The target is a carrier domain-containing protein from Actinomycetes, possibly a single domain of it: MITVVSDEVVRTTTLDIIVDELELDIEPADVDVDADLIDVYGADSLGLIQVLARVNKQLSIRVPREQVVDLRTVTLLVQRIIEIRDGKGADQ

The starting antibody Fv, numbered sequentially along each chain, is: VH: QVQLQQSGPELVRPGVSVKISCKGSGYNFSRGQLHWVKQSHAKSLEWIGVFYTGDGTANYNQKFKGRATMTVDKSSSTAYMELARLTSEDSAIYYCARRYVDPKLKQFSFYWGQGTSVTVSS VL: DIVLTQSPASLAVSLGQRATISCRASESSPLALLALFNWFQQKPGQPPKLLISARTRLQSGVPARFIGSGSGTDFSLNIHPVEEDDTAMYFCQQSEDRLYTFGGGTKLEIK

In silico complex, binder last:
């Protein structure tokens, strides 16, 4: 049914969503993927939940919202999305 | 270098509206958070609302909802806040503030306008 | 809505001593997002300036003698040693889910 998205598509799509949804005034290429999204980029809980919702809408990959407290960097979030894509630690 | 220049002082009668402008320069105005803050004569700060310039959404302090209207004109890099049905309690300094991210310093911060004094005289 | 109760309203401290400003939130924010607790400084005739973000993180150019701390509902700003340049209003601020709240402010004077 759904074509498996590549790691690169996951990464670029997630970066674009983060910059857009959190209203960051920097380019996706300038995002430090290992920086804390809250401490460095000022994300709040609603913003992060909306990022997850848009990831699900665009990639058909649902990250449970309760996991957001542990996914505080782009790197961690992308890792989690890839794990779920691959059927590891899927929400259930 | 980021600058926010606000419109000049306003002296108005009760019951009318005031519209304050906040012109930005030195950054990408098409995206970001723009806040409006009231500072009363008692020096207390009150958040009015935040406007998200990328998607055009606004979120207001409930106390100001229905009286305050925030808008942005991206083509002129200017934000506006209109406050309706003014009373003497609305006499204050009104600030615009932009939250920004510095990727080199790895932190967010705020740039503030210089403030706009509004006096509501009866 | 979260209410921030800031104390004292006014504080006079001798040069070189410690100033302590407290801020209490009426309720806790959710877990990891407590990092949106900020301190602002406002010197006479100037707009506010972000001093500390994410409870403890100093803004660029802010001296290390400014120390933010706290968790849950209780937060503090400590200034040690206090210098002449520290005469200002200080405000705590918390944001959650696009709702923003300031404390009532503390006026710091150097005696």
């Amino acid at each position: 049914m759904i074509t498996v998205v590549s790691d690169e598509v996951v990464r670029t799509t997630t970066l674009d969503i983060i910059v857009d949804e959190l209203e960051l005034d920097i380019e996706p290429a300038d995002v430090d993927v290992d920086a804390d999204l809250i401490d460095v980029y000022g994300a709040d809980s609603l913003g992060l939940i909306q990022v997850l919702a848009r990831v699900n809408k665009q990639l058909s990959i649902r990250v449970p919202r309760e996991q957001v407290v542990d996914l505080r960097t782009v790197t961690l979030l992308v890792q989690r999305i890839i794990e779920i894509r691959d059927g590891k630690g899927a929400d259930q | 270098q980021v600058q926010l220049q606000q419109s000049g002082p306003e002296l108005v009668r009760p019951g009318v509206s005031v519209k304050i402008s906040c012109k930005g320069s030195g950054y990408n105005f098409s995206r970001g958070q723009l806040h409006w803050v009231k500072q009363s004569h008692a020096k207390s700060l009150e958040w009015i609302g935040v406007f998200y310039t990328g998607d055009g959404t606004a979120n207001y302090n409930q106390k100001f909802k229905g009286r305050a209207t925030m808008t942005v004109d991206k083509s002129s890099s200017t934000a506006y806040m209109e406050l309706a049905r003014l009373t003497s309690e609305d006499s204050a300094i009104y600030y615009c503030a932009r939250r920004y991210v510095d990727p080199k310093l790895k932190q967010f911060s705020f740039y503030w306008g210089q403030g706009t004094s509004v006096t509501v005289s009866s | 809505d979260i209410v921030l109760t800031q104390s004292p309203a006014s504080l006079a401290v001798s040069l070189g001593q410690r100033a302590t400003i407290s801020c209490r939130a009426s309720e806790s924010s959710p877990l990891a997002l407590l990092a949106l607790f900020n301190w602002f400084q406002q010197k006479p005739g100037q707009p506010p300036k972000l001093l500390i973000s994410a409870r403890t993180r100093l803004q660029s150019g802010v001296p290390a003698r400014f120390i933010g701390s706290g968790s849950g509902t209780d937060f503090s700003l400590n200034i040690h040693p206090v210098e002449e340049d520290d005469t200002a209003m200080y405000f705590c601020q918390q944001s959650e889910d696009r709702l923003y709240t300031f404390g009532g402010g503390t006026k710091l004077e150097i005696k």

All structures and binding effects here are computed, and only experiment could confirm them.

The first variant changes heavy-chain Thr53 to Val and Arg98 to Asn in both chains. Heavy-chain Arg98 forms a salt bridge with target Asp25; the other two only graze the target. Relative to the parent, the best design so far, these edits weaken the predicted association. Light-chain Asn98 meets target Leu46, but heavy-chain Asn98 makes no steady contact, so the lost charge pair is a likely cost.

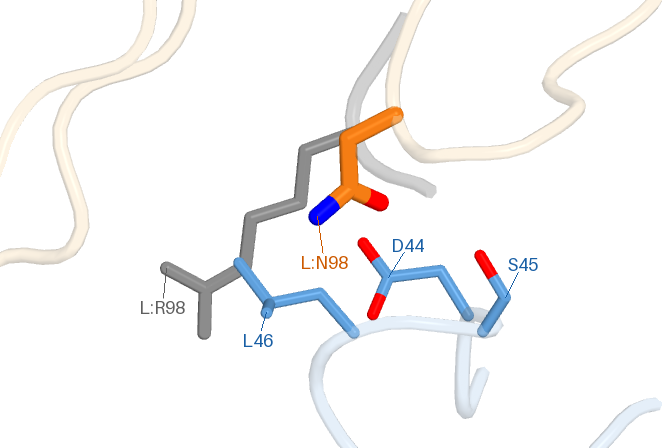
Light-chain Arg98 to Asn near target Asp44, Ser45 and Leu46, with the old side chain gray, the new one orange and the target blue. Dashes in these pictures mark polar contacts in a single prediction; the discussion ignores those that don't recur across predictions.

Next come light-chain Leu36 to Tyr and Ala54 to Glu. The leucine rests on target Gly42 and Asp44, the alanine on Asp39. With these edits, the predicted hold loosens sharply. No reliable pose emerges; crowding by tyrosine or repulsion between glutamate and Asp39 could be responsible.

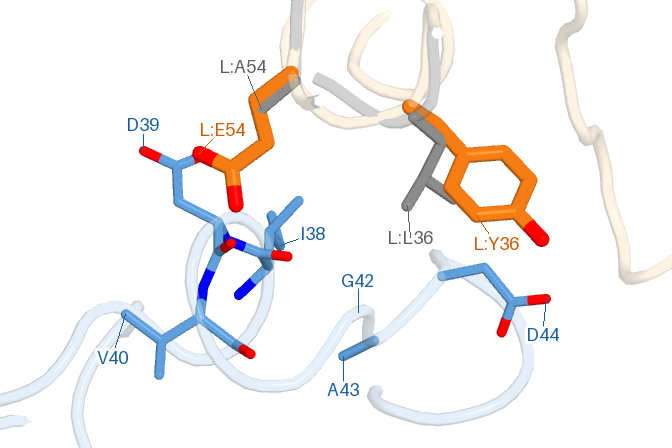
Light-chain Leu36 to Tyr and Ala54 to Glu near target Asp39, Gly42 and Asp44.

Consider heavy-chain Arg31 to Ser and Lys106 to Ser, with light-chain Arg57 to Tyr. Arg31 hydrogen-bonds to the target backbone at Leu24 and Ile26, Lys106 pairs with target Asp32, and Arg57 is peripheral. The combination seems unfavorable to predicted binding. The serines lose those bonds, and shedding three positive charges probably suits this acidic surface poorly.

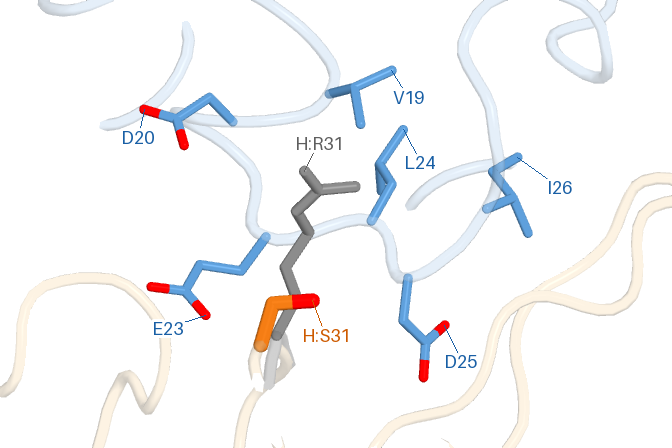
Heavy-chain Arg31 to Ser near target Leu24, Asp25 and Ile26.

Another variant takes heavy-chain Arg31 to Tyr, along with heavy-chain Gln107 to Met and light-chain Arg98 to Asn, both at sites of faint contact. Relative to the parent, the predicted association is far weaker. No dependable pose is found, though losing Arg31's backbone bonds may contribute.

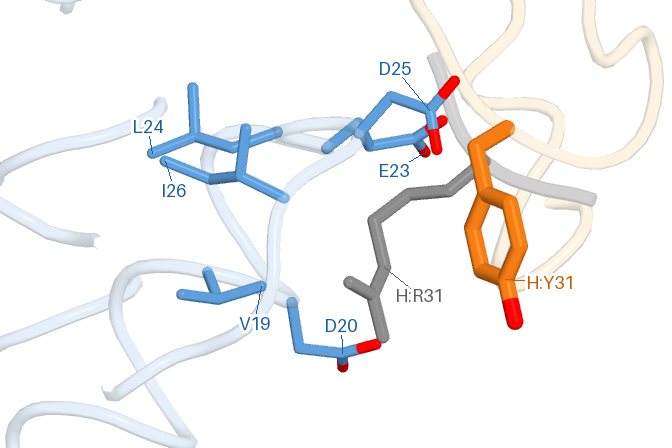
Heavy-chain Arg31 to Tyr near target Leu24, Asp25 and Ile26.

Now take heavy-chain Tyr100 to Arg and Phe108 to Tyr. In CDR-H3, Tyr100 brushes target Asp25, while Phe108 covers Gly42 and bonds backbone to backbone with Val40. With this pair, the predicted hold tightens, and the variant becomes the parent. Tyr108 keeps those contacts, and Arg100 adds a salt bridge to Asp25, a plausible but unisolated source of the gain.

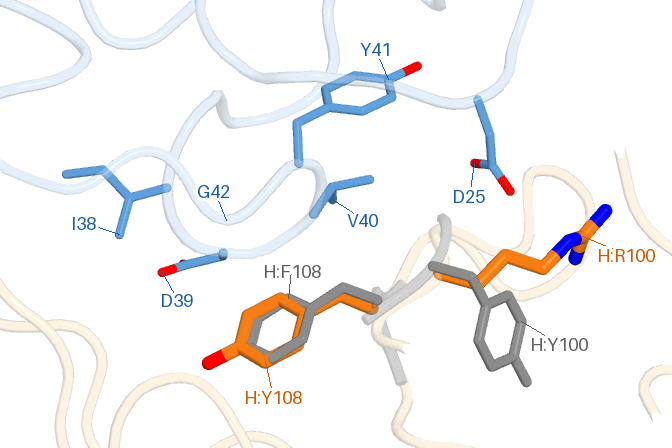
Heavy-chain Tyr100 to Arg and Phe108 to Tyr near target Asp25, Val40 and Gly42.

Heavy-chain Arg31 to Lys and Gly54 to Arg accompany light-chain Glu96 to Phe. Arg31 now also pairs with target Asp20, Gly54's backbone bonds to Glu23, and Glu96 skims Ser45. The set seems inconsequential for predicted binding, so the parent stays. The new heavy-chain arginine pairs with target Asp20 and Glu21 but approaches the target's own Arg54, while Lys31 makes little contact. Gains and losses may cancel.

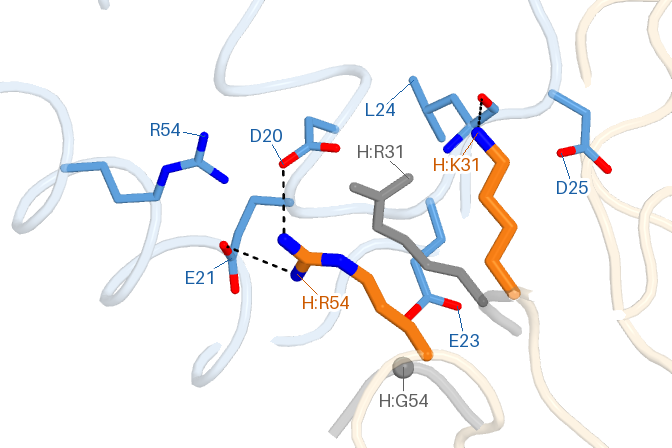
Heavy-chain Arg31 to Lys and Gly54 to Arg near target Asp20, Glu21, Glu23 and Arg54.

Heavy-chain Arg100 to Tyr comes with light-chain Leu31 to Asp and Glu96 to Gly. Arg100 pairs with target Asp25, and the other two lie by Ser45. These edits leave the predicted association about level with the parent's. The salt bridge goes, but Asp31 hydrogen-bonds to Ser45, perhaps compensating.

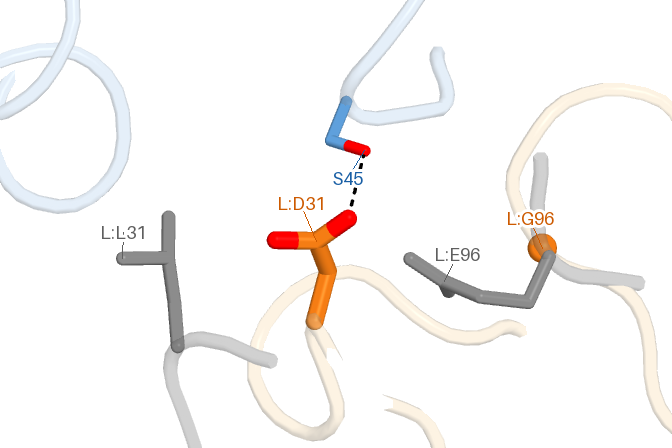
Light-chain Leu31 to Asp and Glu96 to Gly near target Ser45.

Heavy-chain Gly54 to Leu and light-chain Asp97 to Glu alter residues touching target Glu23 and Leu46, respectively. With both, the predicted hold is essentially unchanged. Leu54 adds packing on target Asp20 and Glu23, and Glu97 a backbone bond to Asp44, yet the extra contacts bring no evident benefit.

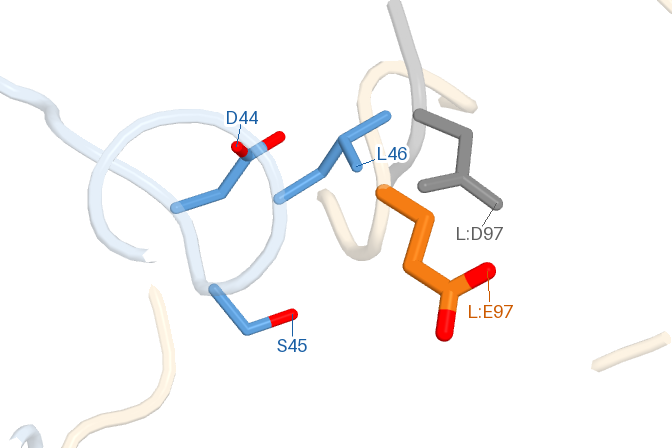
Light-chain Asp97 to Glu near target Asp44, Ser45 and Leu46.

Heavy-chain Arg31 to Lys returns, with light-chain Ala32 to Leu and Leu99 to Ile. Arg31 spans target Asp20 and the Ile26 backbone; neither light-chain residue makes steady contact. The set seems favorable to predicted binding and is carried forward. Lys31 retains the Asp20 salt bridge, Ile99 stays clear, and Leu32 reaches target Ile38, Asp44, Ser45 and Leu48. Covering this partly hydrophobic patch may explain the gain.

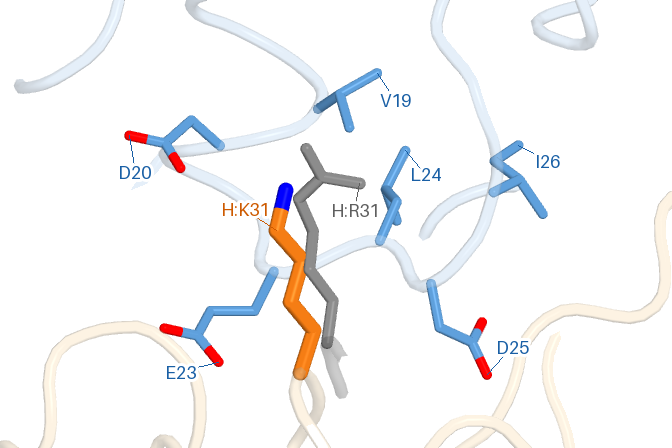
Heavy-chain Arg31 to Lys near target Asp20, Asp25 and Ile26.

Next are heavy-chain Val101 to Leu and Tyr108 to Phe, with light-chain Leu32 to Val. Val101 sits on target Tyr41, Tyr108 bonds to Val40, and Leu32 covers the Ile38 patch. Relative to the parent, the predicted association weakens greatly. Leu101 adds target Ile26, but the Val40 bond disappears and Val32 retains only Ile38. Since Phe108 made that bond earlier, a shifted fit seems likelier than a need for the hydroxyl.

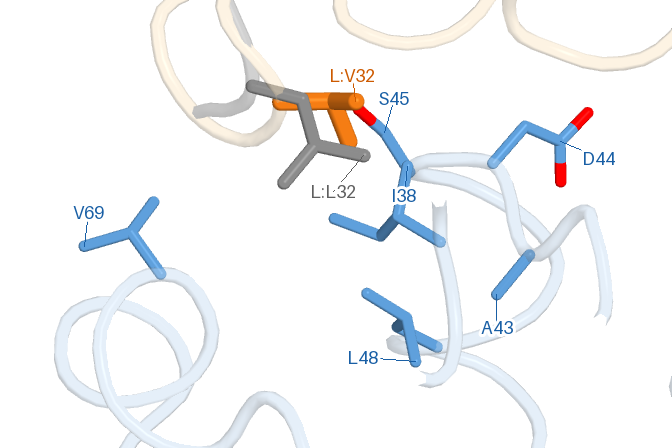
Light-chain Leu32 to Val near target Ile38, Asp44, Ser45 and Leu48.

Heavy-chain Lys31 to His and Arg98 to Tyr replace partners of target Asp20 and Asp25. With these edits, the predicted hold loosens markedly. His31 lies against target Glu23 and Asp25, and Tyr98 loses steady contact. Both salt bridges vanish, presumably because neither ring supplies a dependable positive charge.

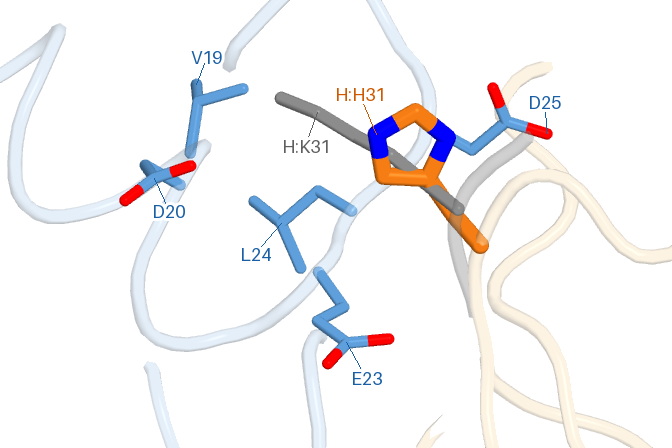
Heavy-chain Lys31 to His near target Asp20, Glu23 and Asp25.

Heavy-chain Gly54 to Leu and Arg98 to Asn join light-chain Arg57 to Ile. The old residues contact target Glu23, Asp25 and Asp39, respectively. The combination seems unfavorable to predicted binding. Leu54 and Ile57 keep their partners, but the Asp25 bridge is lost, as are backbone bonds from heavy-chain Thr53 and Asp55 to Glu23. Leu54 was tolerated earlier, which points toward Arg98.

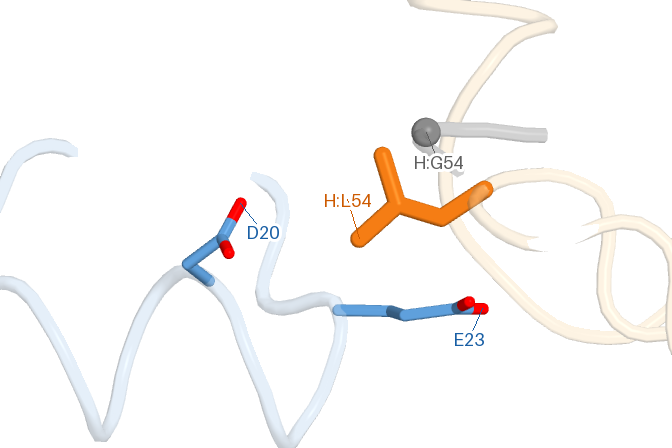
Heavy-chain Gly54 to Leu near target Asp20 and Glu23.

Heavy-chain Arg100 to Tyr recurs, with light-chain Ser29 to Asn and Leu31 to Phe. Arg100 pairs with target Asp25, Ser29 has no steady partner, and Leu31 now touches Ser45, Ile49, Val68 and Val69. These edits weaken the predicted association relative to the parent. Phe31 keeps only Val68, and Arg100's bridge goes. That bridge was expendable before, so reduced packing may matter more.

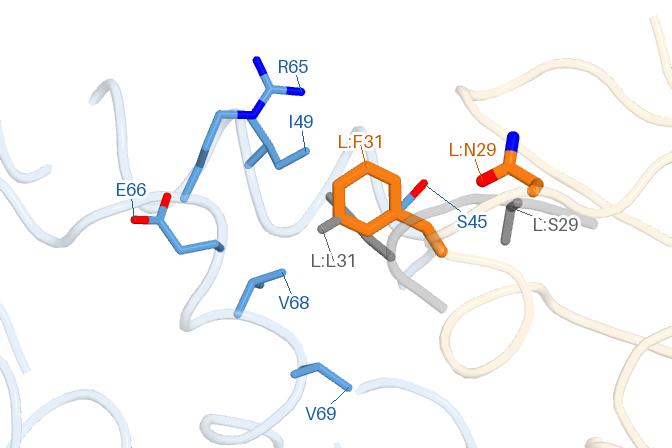
Light-chain Leu31 to Phe and Ser29 to Asn near target Ser45, Ile49, Val68 and Val69.

Heavy-chain Gly54 to Phe and light-chain Leu32 to Met revisit the contacts at target Glu23 and the Ile38 patch. With this pair, the predicted hold loosens. Phe54 packs against target Asp20 and Glu23, but heavy-chain Asp55 loses its backbone bond, and Met32 misses Asp44 and Leu48. Leucine may fit the patch better, although neither edit is isolated.

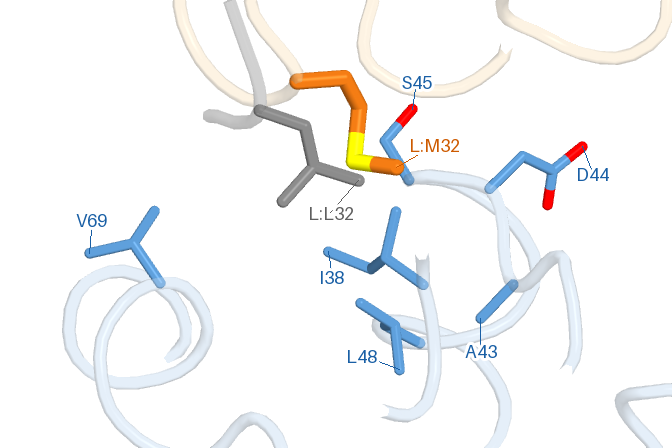
Light-chain Leu32 to Met near target Ile38, Asp44, Ser45 and Leu48.

Now consider heavy-chain Asp55 to Arg, Arg99 to His and Asp102 to Asn. Asp55 bonds through its backbone to target Glu23 despite their like charges, Arg99 bonds to the Gly42 backbone, and Asp102 has no steady partner. The set seems favorable to predicted binding and becomes the parent. Arg55 keeps the Glu23 bond and pairs with target Glu21, while His99 and Asn102 contribute little contact. Turning repulsion into attraction probably outweighs the nearness of target Arg54.

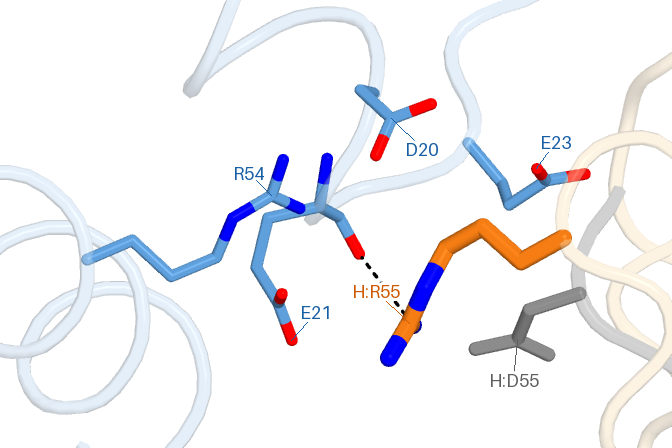
Heavy-chain Asp55 to Arg near target Asp20, Glu21, Glu23 and Arg54.

In the light chain, take Leu36 to Ile, Arg55 to Glu and Asp97 to Leu. Leu36 touches target Gly42 and Asp44, Arg55 pairs with Asp39, and Asp97 contacts Asp44 and Leu46. Relative to the parent, these edits greatly weaken the predicted association. Ile36 and Leu97 still pack, but Glu55 faces Asp39 with like charge, the likeliest penalty.

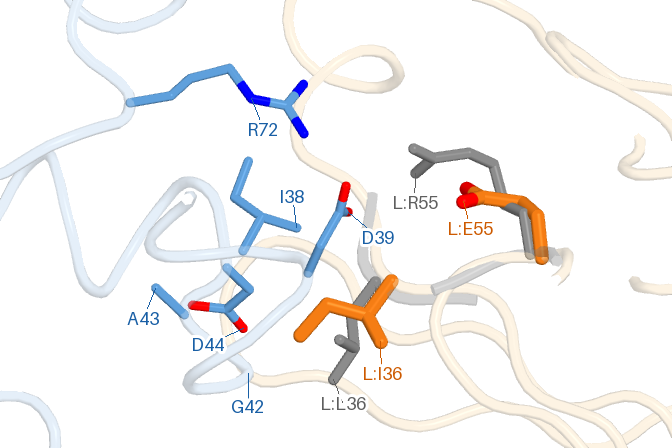
Light-chain Leu36 to Ile and Arg55 to Glu near target Asp39, Gly42, Asp44 and Arg72.

Heavy-chain Gly32 to Trp accompanies light-chain Leu34 to Tyr and Asp97 to Asn. Gly32's backbone bonds to target Glu23, Leu34 nestles among Ile38, Ser45, Val68, Val69 and Arg72, and Asp97 meets Asp44 and Leu46. With these edits, the predicted hold loosens drastically. No credible pose remains, perhaps because the large rings crowd close-fitting sites.

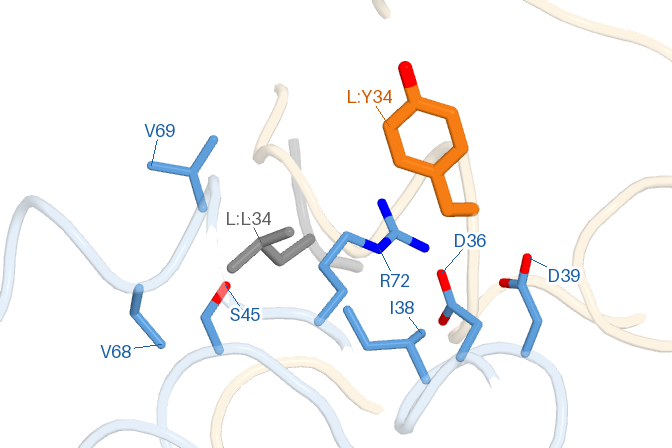
Light-chain Leu34 to Tyr near target Ile38, Ser45, Val68, Val69 and Arg72.

The best design is therefore the parent that introduced heavy-chain Arg55. It carries heavy-chain Lys31, Arg55, His99, Arg100, Asn102 and Tyr108, with light-chain Leu32 and Ile99. It has a confidently modelled interface and far better predicted binding than the start: VH: QVQLQQSGPELVRPGVSVKISCKGSGYNFSKGQLHWVKQSHAKSLEWIGVFYTGRGTANYNQKFKGRATMTVDKSSSTAYMELARLTSEDSAIYYCARHRVNPKLKQYSFYWGQGTSVTVSS VL: DIVLTQSPASLAVSLGQRATISCRASESSPLLLLALFNWFQQKPGQPPKLLISARTRLQSGVPARFIGSGSGTDFSLNIHPVEEDDTAMYFCQQSEDRIYTFGGGTKLEIK

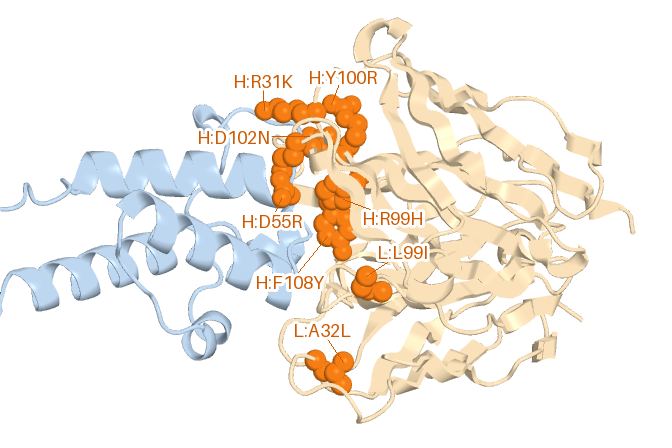
The final complex, with the target pale blue, the binder pale orange and side chains that differ from the start as orange spheres.

Against this target, the predictions favor long, positive side chains facing its acidic residues. Heavy-chain Lys31 pairs with target Glu27, Arg55 with Glu21, Arg98 and less critically Arg100 with Asp25, and Lys106 with Asp32. Light-chain Arg55 and Arg98 meet target Asp39 and Glu21. Backbone bonds complete the polar interface, from heavy-chain Gly32 and positions 53 to 55 to target Glu23, and from an aromatic residue at heavy-chain 108 to Val40.

They also favor leucines at light-chain 31, 32, 34 and 36, around the target surface that includes Ile38, Ser45 and Val69, although Leu32's contacts fade in the final model. They disfavor removing the charge at heavy-chain 31 or 98, placing acids opposite target Asp39, and putting bulky rings at heavy-chain 32 or light-chain 31, 34 or 36. Because every variant combines edits, each of these preferences remains an inference.